# Fitting a nanobody to a strand and a helix

An exposed strand offers backbone groups that need hydrogen-bond partners, while a nearby helix may mix greasy side chains with charged ones. A nanobody had to meet both kinds of surface on this target, a phage-related protein from Xanthomonadaceae.

Target sequence: MPMTAQKVVAFRLTDAAAKRLMSKIADNSANVIFTEHAVKQMKKRKITRTQVIDCLKKGRIVESPFLDRYGMWKVTVERYSCGETIGCGVAIDNSRIRNIVITAFRASRS

Starting nanobody: QVQLVESGGGLVQAGGSLRLSCAASERTSNIANMGWFRQAPGKEREFVAAINLYLEATDYADSVKGRFTISRDNNKNTISLQMNSLKPEDTAVYYCAALRSLKLEIYLEDFEHWGQGTQVTVSS

Folding the sequences together gives this model.
Amino acid sequence: MPMTAQKVVAFRLTDAAAKRLMSKIADNSANVIFTEHAVKQMKKRKITRTQVIDCLKKGRIVESPFLDRYGMWKVTVERYSCGETIGCGVAIDNSRIRNIVITAFRASRS
Amino acid sequence: QVQLVESGGGLVQAGGSLRLSCAASERTSNIANMGWFRQAPGKEREFVAAINLYLEATDYADSVKGRFTISRDNNKNTISLQMNSLKPEDTAVYYCAALRSLKLEIYLEDFEHWGQGTQVTVSS
Repeated sequence: MPMTAQKVVAFRLTDAAAKRLMSKIADNSANVIFTEHAVKQMKKRKITRTQVIDCLKKGRIVESPFLDRYGMWKVTVERYSCGETIGCGVAIDNSRIRNIVITAFRASRS
Repeated sequence: QVQLVESGGGLVQAGGSLRLSCAASERTSNIANMGWFRQAPGKEREFVAAINLYLEATDYADSVKGRFTISRDNNKNTISLQMNSLKPEDTAVYYCAALRSLKLEIYLEDFEHWGQGTQVTVSS
């Protein structure tokens, strides 16, 4: 097992690729991870897990994916449903292909 | 189990263009990542280009950016490498490689299947 193996491929996520990936990952809820911060926000703002999953699957990107200093792709999506807009800040884990929900918020007409 | 077949190699003048193709066997088409590598005589095999077939995301070695384009053909398990503005240093055997797992960061040893290679020779 070579410990100095060179990473030879690093894909950059476009809006379209990130949207497809988030949706595909969200089809298996075991691959959607909620941070402690996100859980607190959801409780405070009365946002359900179902609403977040719907946002990941059907939402629109409102902040394009960018690669953070920790090697994770960060993206923000929003989903309008039943008169309200729910938004999620998501980190896509490069190594395990998981959605890490970092933030959850309500976006009214703003 | 997955069979990779490269085609399109040959001799071309510097500044010219060439298009390589790689077909994967149809029955084992759970391939998420495909790529091109090359090896010149006396050198290590080096990365050229890769595509994630589900995401249509691509990556390129710095030495070929702007000159080479990897793409998926109409057949889901067939990829192409369009090589433009070819230079003598692009001379090498070009290998197709495949990986079934959906990954965004891939190491050379992650690639599970390799073709036999196709020769590209660029003359000055």

All structures and binding effects were computed, not measured, and reflect how a structure predictor judged each interface. Numbering is sequential along each chain, with no antibody scheme. Every mutation was made in the nanobody, on the best sequence so far, called the working design.

## L55→I, T58→L, D59→Y and E105→D

In CDR2, L55 lay against target A17 and L21, T58 grazed F11, and D59 covered V9, A10 and F11, hydrogen-bonding to A10's backbone. In CDR3, E105 touched target N94 and formed a salt bridge with K7.

The variant ranked higher and became the working design. I55 added a backbone hydrogen bond to target R20, L58 stayed peripheral, and D105 kept the bridge but left N94. Y59 lost the hydrogen bond, though its ring may have covered the hydrophobic strand better. No mutation could be credited alone.

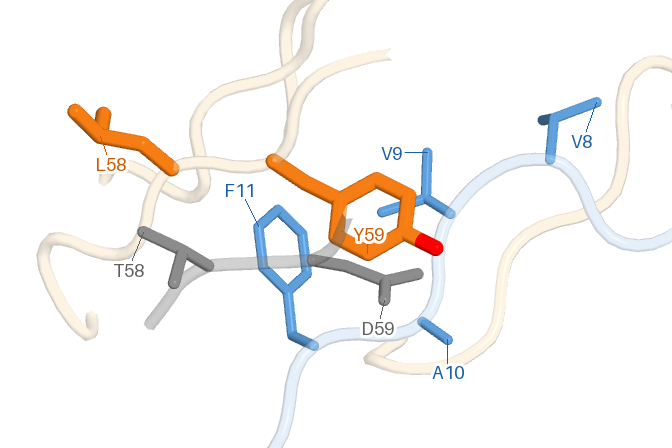
D59→Y and T58→L beside target V8 to F11, with old side chains gray, new ones orange and target residues blue. These views use one predicted model apiece and draw its polar contacts as dashes; the description keeps to bonds found in a majority of the models.

## E109→D

E109 only brushed target A5. Shortening it left the ranking essentially unchanged, and glutamate stayed. D109 made no steady contact, and a new backbone hydrogen bond between binder L108 and target Q6 brought no evident benefit.

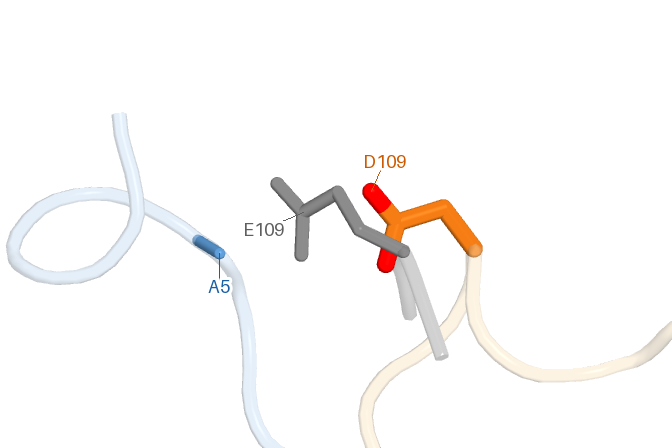
E109→D near target A5.

## Y54→N

Y54 in CDR2 rested on K24 of the target helix. With asparagine, the modelled interaction got stronger, and the mutation was kept. N54 still touched K24, while binder L104 gained contact with target L21, and both L104 and D105 hydrogen-bonded to target N94. Removing the ring may have let CDR3 settle closer.

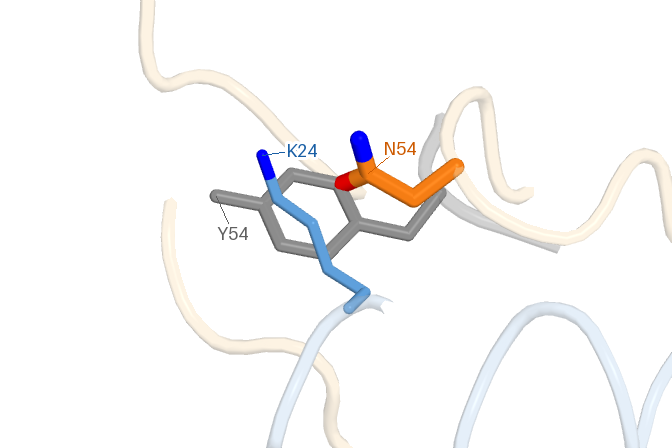
Y54→N beside target K24.

## N54→P

Proline next replaced the asparagine lying against target K24. This variant was predicted to bind better and was carried forward. P54 only skimmed target R20 and K24, so contacts did not explain the gain. Proline may have stiffened the loop in a useful shape.

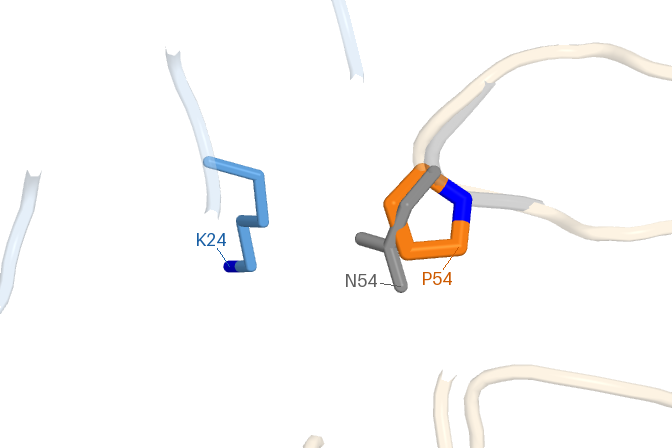
N54→P beside target K24.

## P54→Y and K103→I

Both old residues made glancing contacts, P54 with target R20 and K24, and K103 with F11, N94 and I97. The variant scored far below the working design. Y54 pressed against target L21, K24 and I97, and I103 against N94, but CDR2 lost packing on R20 and binder L104 left L21. The ring probably displaced its neighbors, although I103 may have contributed.

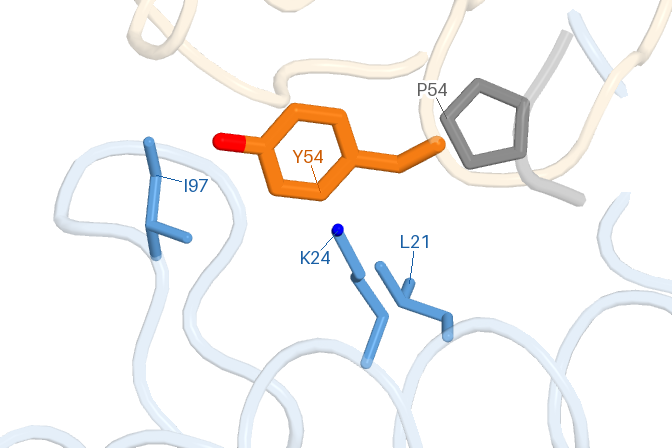
P54→Y among target L21, K24 and I97.

## L58→T, Y59→D, K103→G and D105→E

Three reversions accompanied a new glycine. Y59 had covered target V9 to F11, D105 had engaged K7 and N94, and L58 and K103 had made little contact.

The combination ranked much lower and was dropped. Yet D59 regained its hydrogen bond to target A10, and E105 kept both partners. Losing the aromatic ring or loosening CDR3 with glycine could each have been responsible.

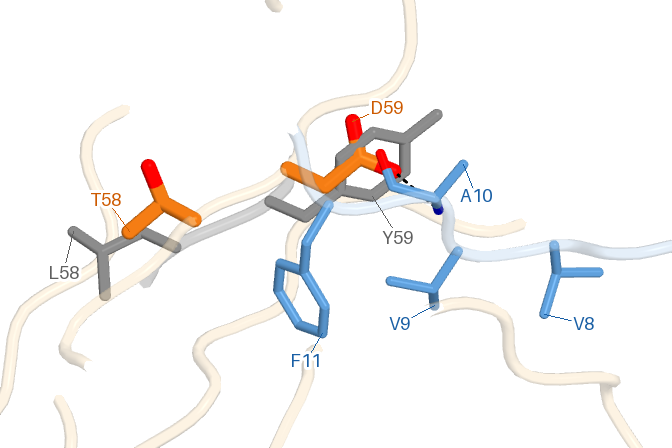
Y59→D and L58→T along target V8 to F11.

## I106→L

I106 paired its backbone with target V8 and V9 and leaned on V9. Leucine scored about level and was not adopted. It preserved those contacts, suggesting that backbone pairing mattered more than where the side chain branched.

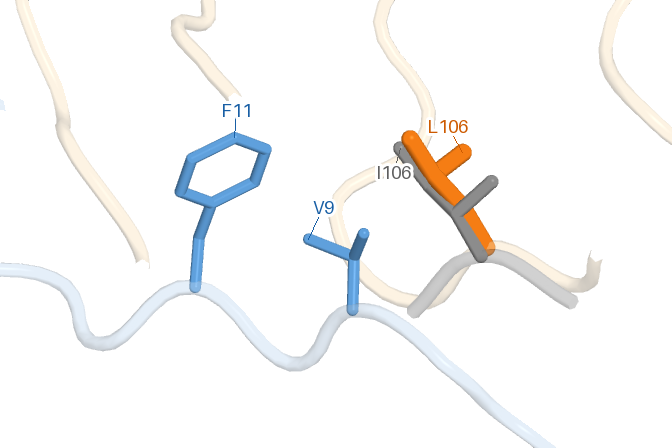
I106→L near target V9 and F11.

## N52→Y

N52 sat against target F11. The tyrosine variant was predicted to bind far worse and was discarded. It could not be placed reliably on the target, perhaps because a large ring had no room beside F11.

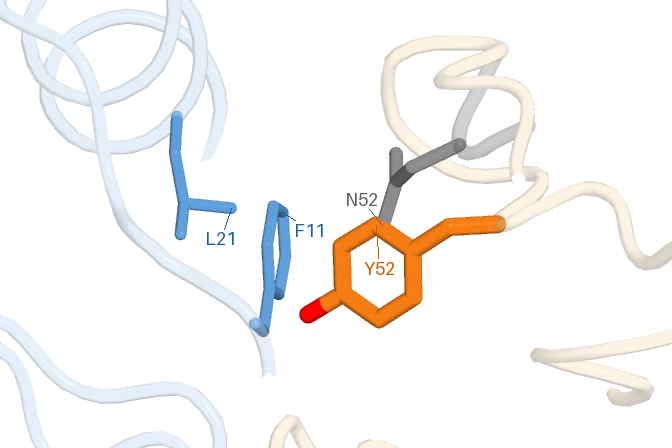
N52→Y near target F11 and L21.

## N33→L and L102→D

N33 in CDR1 grazed target F11, while L102 in CDR3 nestled against L21 and I97. The modelled interaction became much weaker, with no dependable arrangement of the complex. Putting a carboxylate against hydrophobic side chains was a likely cost, though its effect was not isolated.

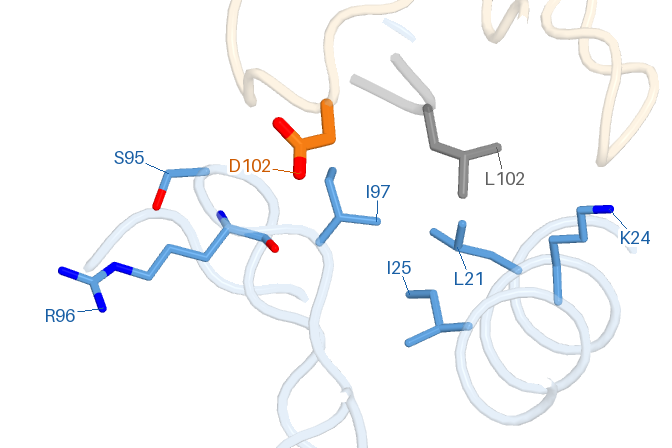
L102→D, overlaid on the earlier design's pose, near target L21, K24 and I97.

## A50→I, E56→Y, L102→D and Y107→R

A50 touched target V9, E56 formed a salt bridge with R20, L102 met L21 and I97, and Y107 lay along A5 to K7. This variant ranked far lower, and its binding geometry was uncertain. Aspartate at 102 was again suspect, but arginine near the target's positive K7 or crowding at V9 might also have hurt.

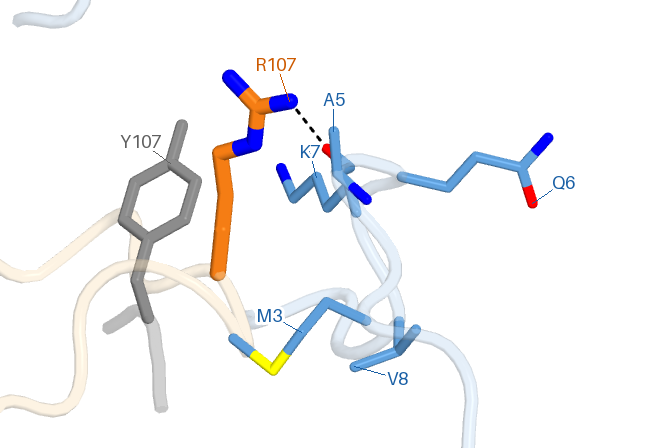
Y107→R beside target A5, Q6 and K7.

## E56→Q and A57→S

E56 paired its charge with target R20, and A57 touched F11. The variant scored above the working design and replaced it. Q56 still lay against R20 without the salt bridge, and S57 stayed on F11. Exposed salt bridges often contribute little, but the contacts did not explain the gain or assign it to either mutation.

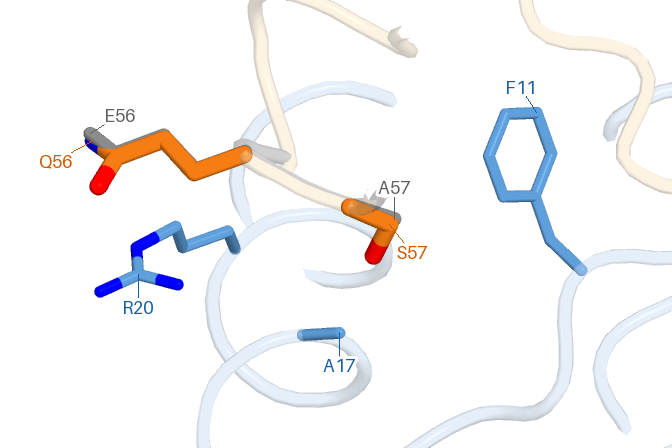
E56→Q and A57→S near target F11, A17 and R20.

## L104→F

L104 sat among target F11, L13, L21 and N94, making backbone hydrogen bonds to F11 and N94. Phenylalanine made the modelled interaction far weaker and was rejected. The ring reached target W73 but lost L21 and N94, while CDR2 lost its hold on R20. The extra bulk apparently shifted both loops.

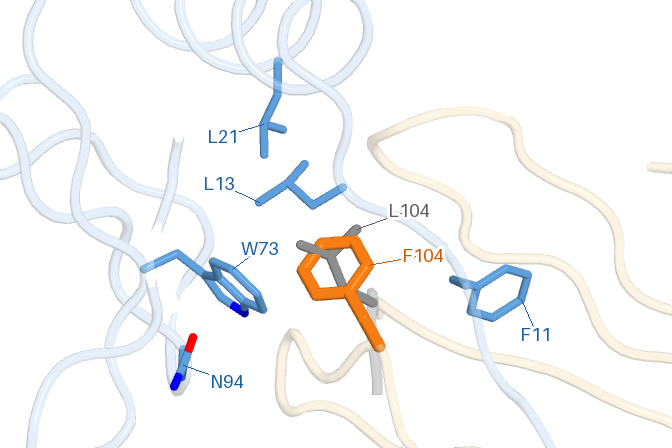
L104→F among target F11, L13, L21, W73 and N94.

## N52→D

Here N52, lying against target F11, took on a charge with little change in size. The variant ranked much lower and yielded no trustworthy pose. Bulk could hardly explain this, so a carboxylate was probably poorly tolerated beside the ring.

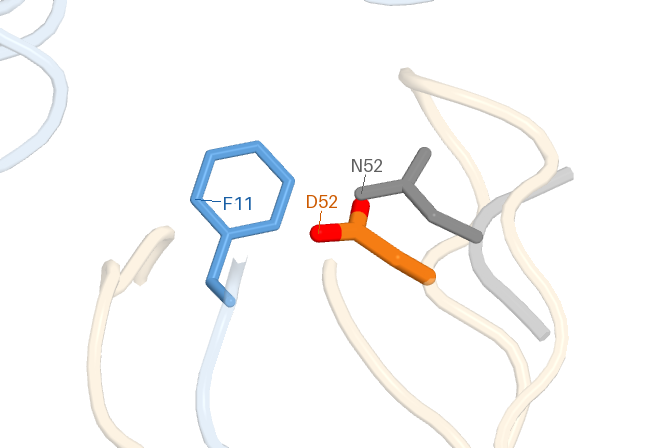
N52→D beside target F11.

## N33→S, I51→W, I55→L and Y59→W

N33 and I51 scarcely reached target F11, whereas I55 contacted A17, R20 and L21, and Y59 covered V9 to F11. Predicted binding was far worse, and the complex was left unresolved. Two tryptophans may have overcrowded CDR2, but the individual effects could not be separated.

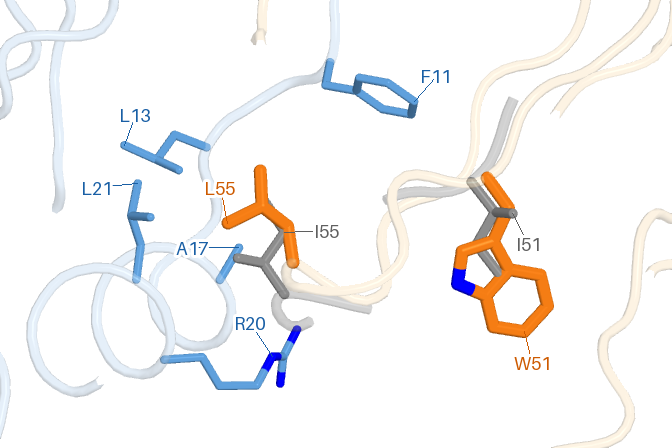
I55→L and I51→W near target F11, A17, R20 and L21.

## L102→V and F111→H

L102 touched target L21, K24 and I97, while F111 brushed V8. The pair scored far below the working design, without a reliable placement. Valine may have been too short to span the patch, or the more polar histidine may have unsettled CDR3.

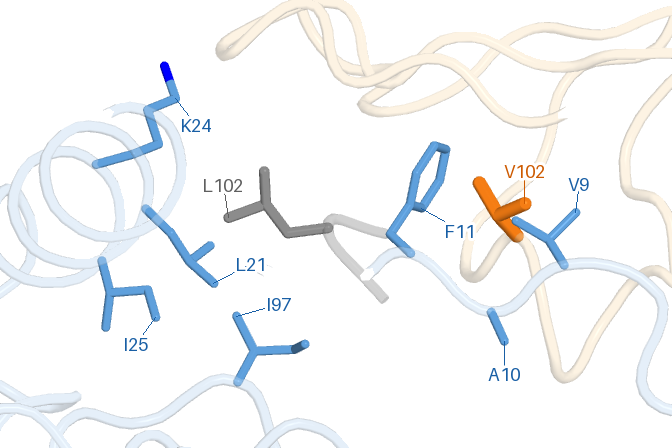
L102→V, overlaid on the earlier design's pose, near target L21, K24 and I97.

## S57→Y

S57 lay against target F11. With tyrosine, the design ranked far lower, and no contacts could be assigned confidently. Alanine and serine had both fitted, which suggested room for only a small side chain.

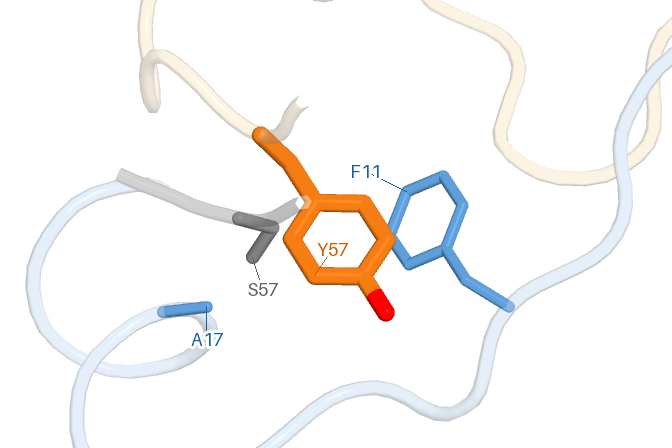
S57→Y near target F11 and A17.

## N52→S, K103→R, D105→S and L108→E

N52 touched target F11, K103 made only glancing contacts, D105 bonded to target K7 and N94, and L108 paired backbones with Q6. The variant was predicted to bind much worse and gave no credible pose. Serine could not maintain the salt bridge to K7, one plausible cause among several.

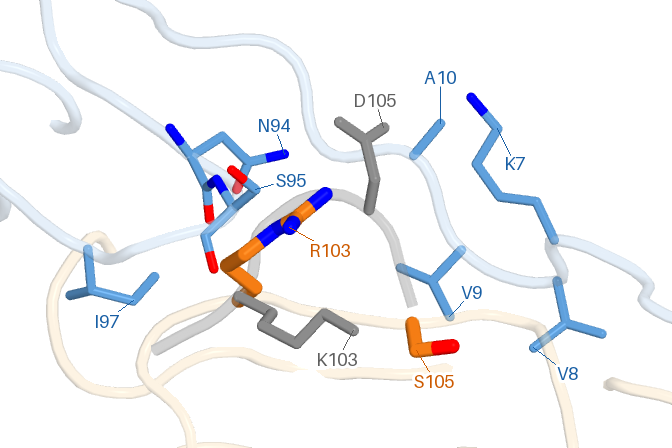
D105→S and K103→R, overlaid on the earlier design's pose, near target K7, N94 and I97.

## The final design and what the target favors

The best design carried Y54→P, L55→I, E56→Q, A57→S, T58→L, D59→Y and E105→D, and was predicted to bind far better than the start, with a confidently modelled interface.

Final nanobody: QVQLVESGGGLVQAGGSLRLSCAASERTSNIANMGWFRQAPGKEREFVAAINLPIQSLYYADSVKGRFTISRDNNKNTISLQMNSLKPEDTAVYYCAALRSLKLDIYLEDFEHWGQGTQVTVSS

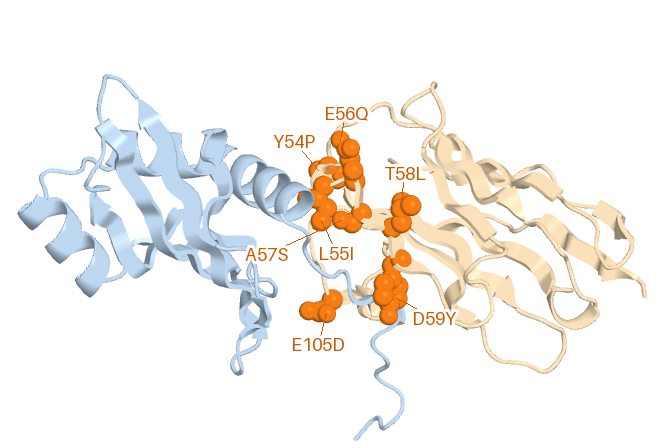
The final complex, with the target pale blue, the binder pale orange and mutated side chains as orange spheres.

The predictions favored a CDR3 whose backbone, at L104, I106 and L108, paired with the target between Q6 and F11. They favored leucines at 102 and 104 against target L21, either isoleucine or leucine at 106, and an acidic residue at 105 beside target K7. Binder F37, F47 and Y107 added aromatic packing, though none was tested alone.

In CDR2, the preferred arrangement surrounded target F11 with neutral N52, a small residue at 57 and Y59, while I55 and Q56 met the helix next to proline at 54. The predictions argued against aromatic bulk at 52, 54, 57 and 104, and against negative charge at 52 and probably 102.